# Nanobody variants against a bacterial FeS cluster biogenesis domain-containing protein

Target sequence: MNLFEITDEAKNQIEKLLKKNPGKYAVSLAVNGGGCAGFKYEWGFADTKESIAGGDHIEDWQTGRFVVDEVSMMYIAGTKIDFVEETFGSQFEISNPNSKASCGCGESFGV

Starting nanobody, numbered sequentially: QVQLQESGGGLVQPGGSLRLSCAASGTTISNKPLGWYRQAPGKERELVASILPLDLTAYAESVEGRFTISRDNVKNTLYLQMNSLKPEDTAMYYCRDASSFSWGQGTQVTVSS

The predicted pose of the binder on its target:
């Protein structure tokens, strides 16, 4: 099952975050209500392996771990997760290659 | 920090009803991805009902039509109304704030004749 795409740049940043936070088990992505388009992405951590349910989605590569809870997967499936560095700053970017809908605030999304 | 406290479990006969509550503190539950899970002895914890942003709901096939998830943003409380209970619904029931990977301590539901 093709759930989502995560670029090497995003994986590298996840690895850096985990190295800076050695007490955290995985980097997490969830979807909350909010923003002008009704939904927004929230980055965080799963503190322990035990906090993860069997239905959650886990990406575990040699040097990093990334988790999405099974409730949020509805909104994250089919997206591309990237990390972009620019002169004025750097950030994760989440996009749906087949969608052009977005909120003008830059952190919300629509369908 | 985030604290979730379940209540409302108990012993009930087959066909009976219970309403579970999950009181939240240290966070607001409005527009968060929340869920009720259950764990029967010797089994893995399984998602029973979920409520997504904008109050979209989903249910496990085994409980659809019998259980209803809802939230009260004023009371900051998540609910699970369980009707037509069966012995196979016997389990420890947990609420979860999926966005923070936070769990309550659980409330026991026992359905037996």
């Amino acid at each position: 099952m093709n759930l989502f795409e995560i670029t090497d740049e995003a994986k590298n940043q996840i690895e850096k975050l985990l190295k800076k936070n050695p007490g955290k088990y995985a980097v997490s992505l969830a979807v909350n209500g909010g923003g002008c388009a009704g939904f927004k992405y929230e980055w965080g951590f799963a503190d322990t392996k035990e906090s993860i349910a069997g239905g959650d989605h886990i990406e575990d590569w040699q040097t990093g771990r990334f988790v999405v809870d099974e409730v949020s997967m509805m909104y994250i499936a089919g997206t591309k997760i990237d990390f972009v560095e620019e002169t004025f700053g750097s950030q994760f970017e989440i996009s749906n290659p087949n969608s052009k809908a977005s909120c003008g605030c830059g952190e919300s999304f629509g369908v | 920090q985030v604290q979730l406290q379940e209540s409302g479990g108990g012993l009930v006969q087959p066909g009976g009803s219970l309403r579970l509550s999950c009181a939240a503190s240290g966070t607001t539950i409005s527009n968060k991805p929340l869920g009720w899970y259950r764990q029967a002895p010797g089994k893995e914890r399984e998602l029973v009902a979920s409520i997504l942003p904008l109050d979209l709901t989903a249910y496990a096939e085994s409980v659809e039509g019998r259980f209803t998830i809802s939230r009260d943003n004023v009371k900051n409380t998540l609910y699970l109304q369980m009707n037509s209970l069966k012995p196979e619904d016997t389990a420890m029931y947990y609420c979860r704030d999926a966005s923070s990977f936070s769990w309550g301590q659980g409330t026991q539901v026992t359905v037996s004749s």

All structures and binding effects here are computed predictions that await experimental testing.

## Round 1: L52F

Binding-wise, the L52F variant is predicted to be impaired. In the starting design, CDR2 residue L52 rests against target V71, M74 and Y75. The rigid phenyl ring may be too bulky here, but the variant cannot be placed reliably, so the cause is uncertain. L52 stays.

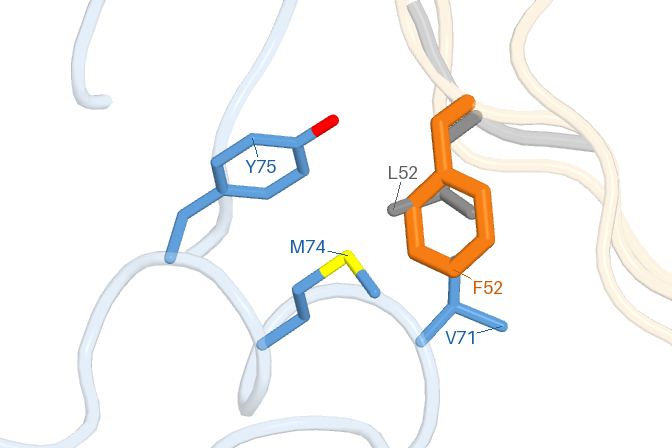
L52F beside target V71, M74 and Y75, with the old side chain gray, the new one orange and target residues blue. Throughout, dashed lines are the polar contacts of just the one model drawn; the text goes by what most predictions agree on, which may be fewer bonds.

## Round 2: S99G

With S99G, predicted affinity increases sharply. The CDR3 serine only grazes target A30 and N32, and glycine similarly skims S28, A30 and D69, while binder A98 gains contact with target V71. Removing the side chain may let the loop settle closer to this surface. This variant becomes the working design.

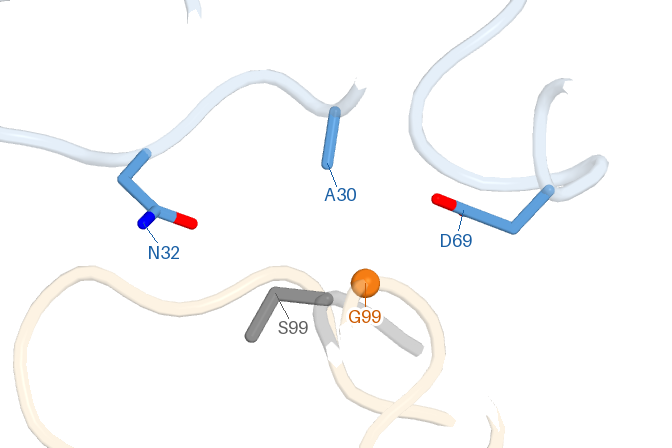
S99G near target A30, N32 and D69.

## Round 3: N31T/P33N

Carrying N31T/P33N, the modelled complex appears more stable than that of the working design. In CDR1, T31 preserves the backbone hydrogen bond to target G33. N33 keeps proline's contact with target V71 and adds hydrogen bonds to D69, S72 and, through the backbone, N32. These plausibly outweigh the lost bond between binder Y37 and target E70, although neither mutation is tested alone. Both are carried forward.

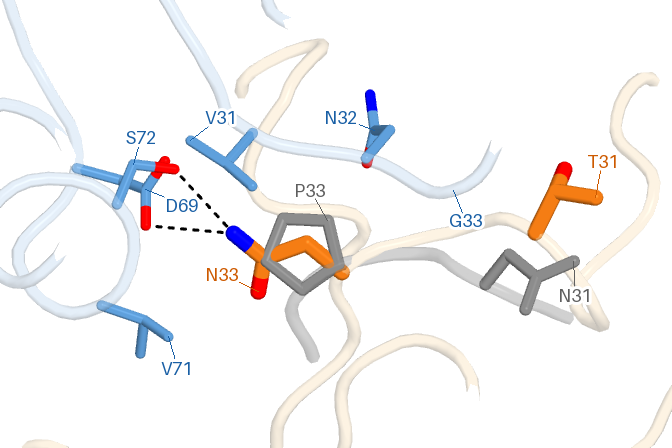
N31T/P33N with target N32, G33, D69, V71 and S72.

## Round 4: R96P

R96P on the target: probable severe impairment. CDR3 residue R96 forms a salt bridge with target D56 and a hydrogen bond to the S51 backbone. Proline can supply neither, makes no lasting contact and may also distort the base of the loop. R96 stays.

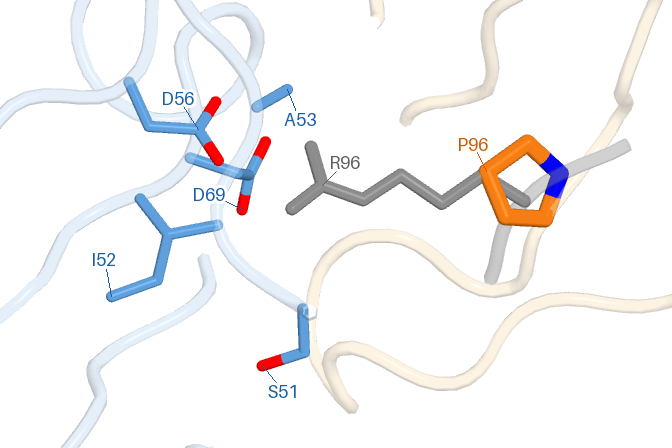
R96P near target S51, A53 and D56.

## Round 5: N33T/L52S

In predicted binding, the N33T/L52S variant is essentially unchanged. T33 gives up the hydrogen bonds to target D69 and S72 but gains one to the V31 backbone. S52 loses leucine's contact with target V71 and hydrogen-bonds to Y75, while binder Y37 regains its bond to target E70. Losses and gains may cancel, and neither mutation is kept.

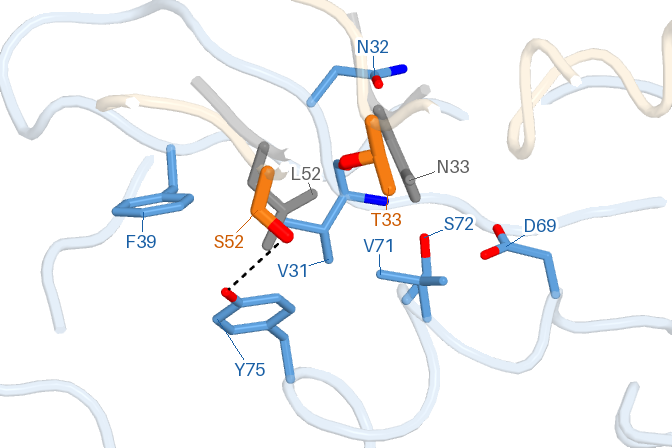
N33T/L52S with target V31, D69, V71, S72 and Y75.

## Round 6: P53M

With P53M, affinity for the target will probably stay about the same. In CDR2, methionine retains proline's contact with target G33 and extends to F39. A flexible nonpolar chain suits that aromatic neighbor, but the extra contact brings no clear benefit. The working design keeps P53.

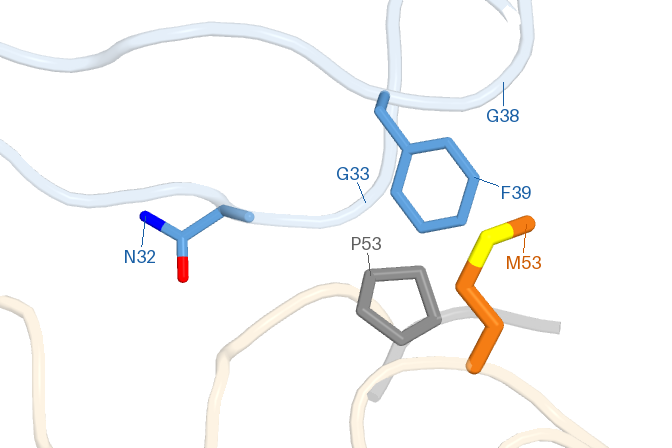
P53M beside target G33 and F39.

## Round 7: N33P/G99S

Carrying N33P/G99S, the modelled complex appears far less stable. Both positions revert to their starting residues. P33 touches target V71 but loses the hydrogen bonds to N32, D69 and S72, and S99 no longer brushes D69. Both reversions may contribute, consistent with rounds 2 and 3, and neither is kept.

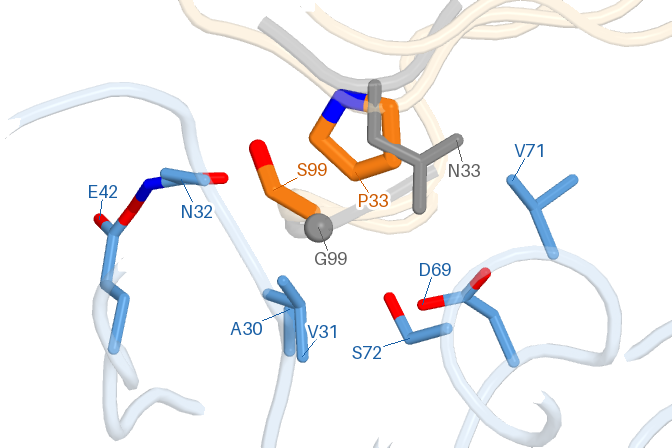
N33P/G99S near target A30, N32, D69, V71 and S72.

## Round 8: L56V/R96E

L56V/R96E on the target: probable major impairment. The prediction yields no dependable binding arrangement. In the working design, CDR2 residue L56 touches target F39, which the shorter valine might not reach. Glutamate at 96 would replace the salt bridge to target D56 with repulsion, a likely but unisolated cause. Both mutations are dropped.

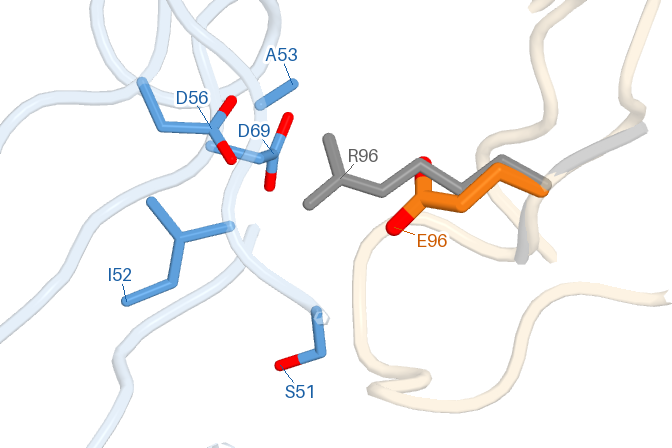
R96E, overlaid on the earlier design's pose, near target S51 and D56.

## Round 9: T31Q/R96Y

Binding-wise, the T31Q/R96Y variant is predicted to be greatly impaired, and its position on the target is uncertain. The bond from binder T31 to target G33 uses the backbone, so glutamine could in principle retain it. Tyrosine, however, lacks the charge to pair with target D56. Round 4 makes the loss of arginine the stronger suspect. Neither mutation is kept.

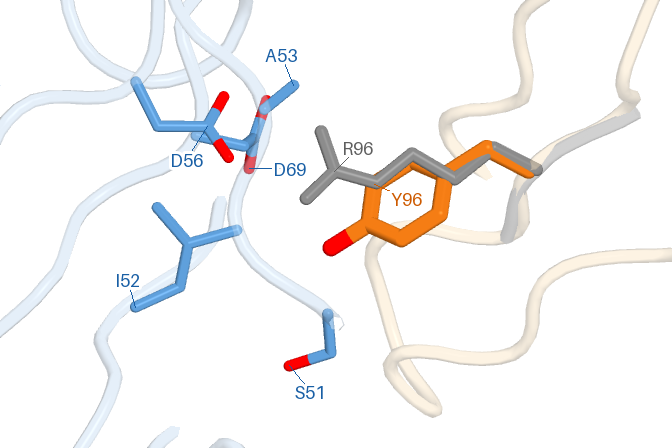
R96Y, overlaid on the earlier design's pose, near target S51 and D56.

## Round 10: L54W/G99Y

With L54W/G99Y, predicted affinity decreases sharply. CDR2 residue L54 only brushes target F39, whereas tryptophan lies against G33, G38 and F39. Y99 reaches target E42, W43 and G44 and hydrogen-bonds to the W43 backbone. The added contacts do not explain the decline, though bulk at 99 may hinder the close fit that glycine allows. Both mutations are dropped.

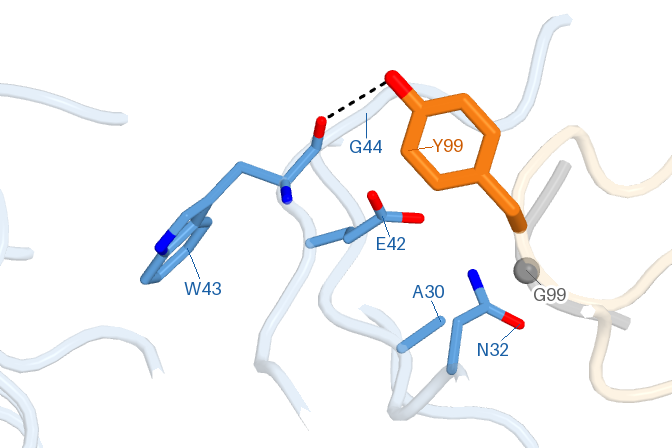
G99Y with target E42, W43 and G44.

## Round 11: N33K/L54Y

Carrying N33K/L54Y, the modelled complex appears much less stable. K33 forms a salt bridge with target D69 and hydrogen bonds to V31, N32 and S72, while Y54 bonds to the G38 backbone. Binder S50 and L56 lose contact with target V71 and F39, respectively. The contacts offer no clear explanation, but confining lysine or fitting a ring at 54 may be costly. The working design stands.

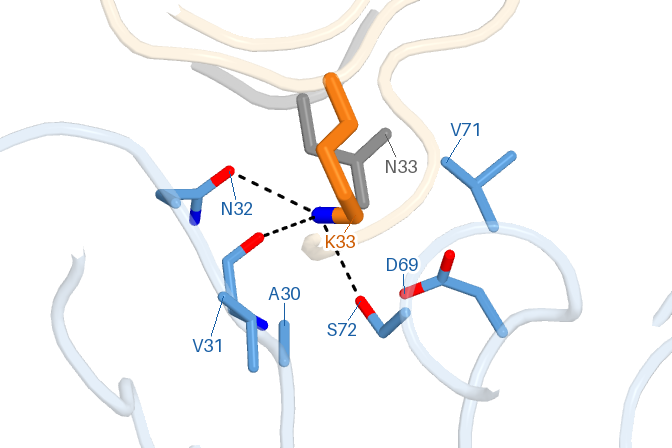
N33K among target V31, N32, D69, V71 and S72.

## Round 12: F101K

F101K on the target: probable impairment. CDR3 residue F101 nestles among target S28, A46, S51, I52, V67 and D69, and lysine retains only S28 and A46. This partly nonpolar pocket probably suits a charged side chain poorly. Binder D97 also comes near the like-charged target E42. F101 stays.

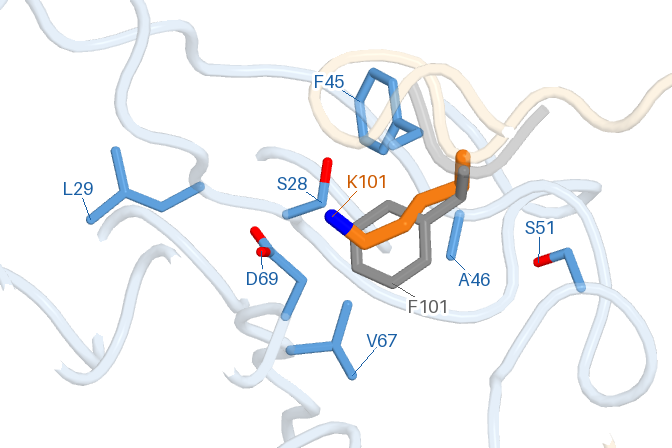
F101K near target S28, A46, S51, V67 and D69.

## Round 13: A98N/F101R

In predicted binding, the A98N/F101R variant is severely impaired. In CDR3, N98 touches target D69 as alanine does. R101 contacts target A46, S51 and V67 and forms a salt bridge with D56, but loses S28, I52 and D69. Charge in this pocket again seems unfavorable, although A98N may share responsibility. Neither mutation is kept.

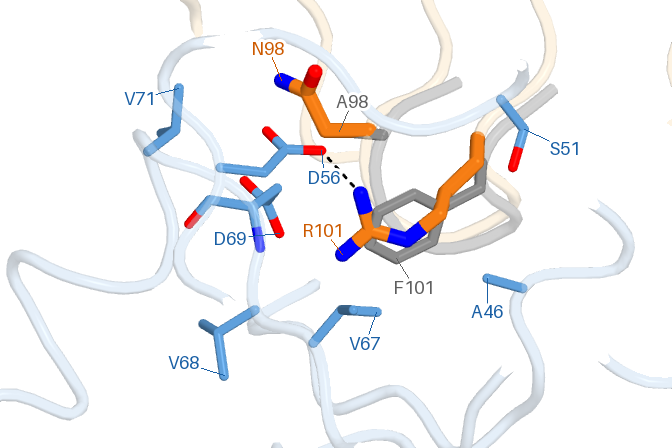
A98N/F101R with target A46, S51, D56, V67 and D69.

## Round 14: S50A/L56F

With S50A/L56F, affinity will probably stay roughly level. In CDR2, A50 touches target V71 just as serine does, suggesting that the hydroxyl is dispensable. F56 takes over leucine's contact with target F39, with no evident advantage from pairing aromatic rings. The working design is unchanged.

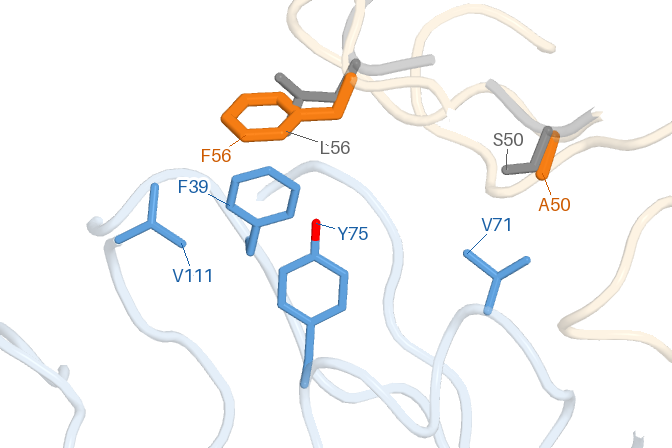
S50A/L56F beside target V71 and F39.

## Round 15: P53M/F101M

Carrying P53M/F101M, the modelled complex appears more stable. M53 extends from target G33 to G38 and F39. M101 keeps target S28 and A46 and adds F45, while giving up the ring's other contacts. Because P53M alone is neutral in round 6, the gain probably depends on F101M, by itself or in combination. Methionine may fit the pocket by being flexible yet uncharged. Both mutations enter the working design.

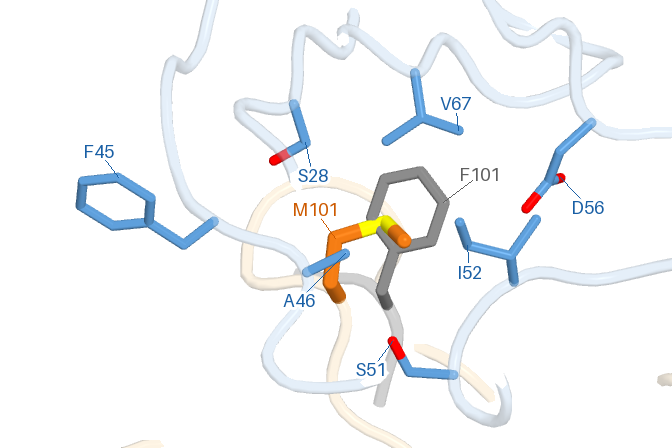
F101M with target S28, F45 and A46.

## Round 16: N33P/M53P

N33P/M53P on the target: probable large impairment. P33 touches target V71 but forfeits the hydrogen bonds to V31, N32, D69 and S72. P53 contacts target N32, G33 and F39, losing G38, and binder framework residues E44 and R45 disengage from target G54. Since proline and methionine at 53 perform alike in round 6, N33P is the likelier cause. Neither mutation is kept.

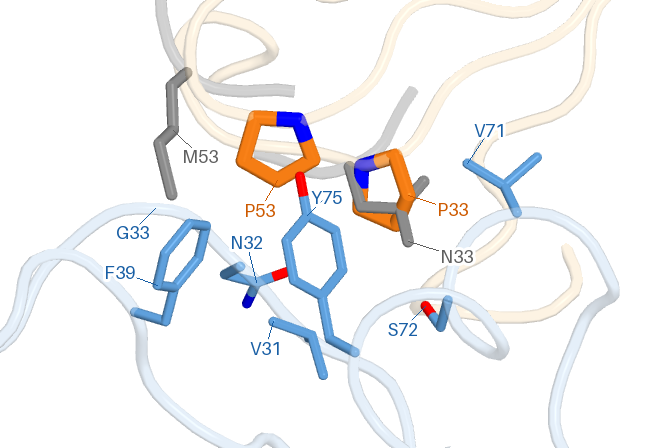
N33P/M53P near target V31, N32, G33, F39, V71 and S72.

## Final design

The best design overall carries N31T/P33N/P53M/S99G/F101M. It is predicted to bind far better than the starting nanobody, with a confidently modelled interface.

Final sequence: QVQLQESGGGLVQPGGSLRLSCAASGTTISTKNLGWYRQAPGKERELVASILMLDLTAYAESVEGRFTISRDNVKNTLYLQMNSLKPEDTAMYYCRDAGSMSWGQGTQVTVSS

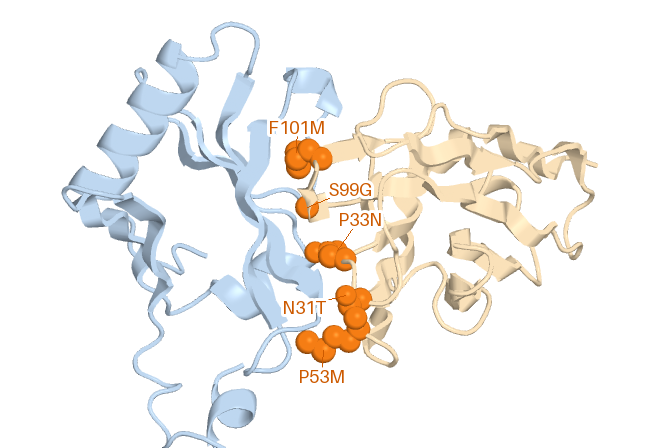
The final complex, with the target pale blue, the binder pale orange and side chains that differ from the start as orange spheres.

## What the predictions favor

The predictions favor arginine at binder position 96, pairing with target D56 and the S51 backbone, and glycine at 99. Position 33 appears to suit a compact polar residue, with asparagine bonding to target V31, N32, D69 and S72. Position 101 favors an uncharged, hydrophobic side chain near target S28, F45 and A46, with methionine in the best combination.

Binder T31 supplies a backbone bond to target G33, L52 lies against Y75, and either proline or methionine serves at 53. Framework residues Y37, R45, L47 and W103, never varied here, contact target S51, A53, G54 and E70.

The results argue against replacing R96, placing positive charge at 101 or phenylalanine at 52, and adding a side chain at 99. Proline or lysine at 33 and large aromatics at 54 also appear unfavorable, though on evidence from paired mutations. Extra contacts alone do not ensure better predicted binding.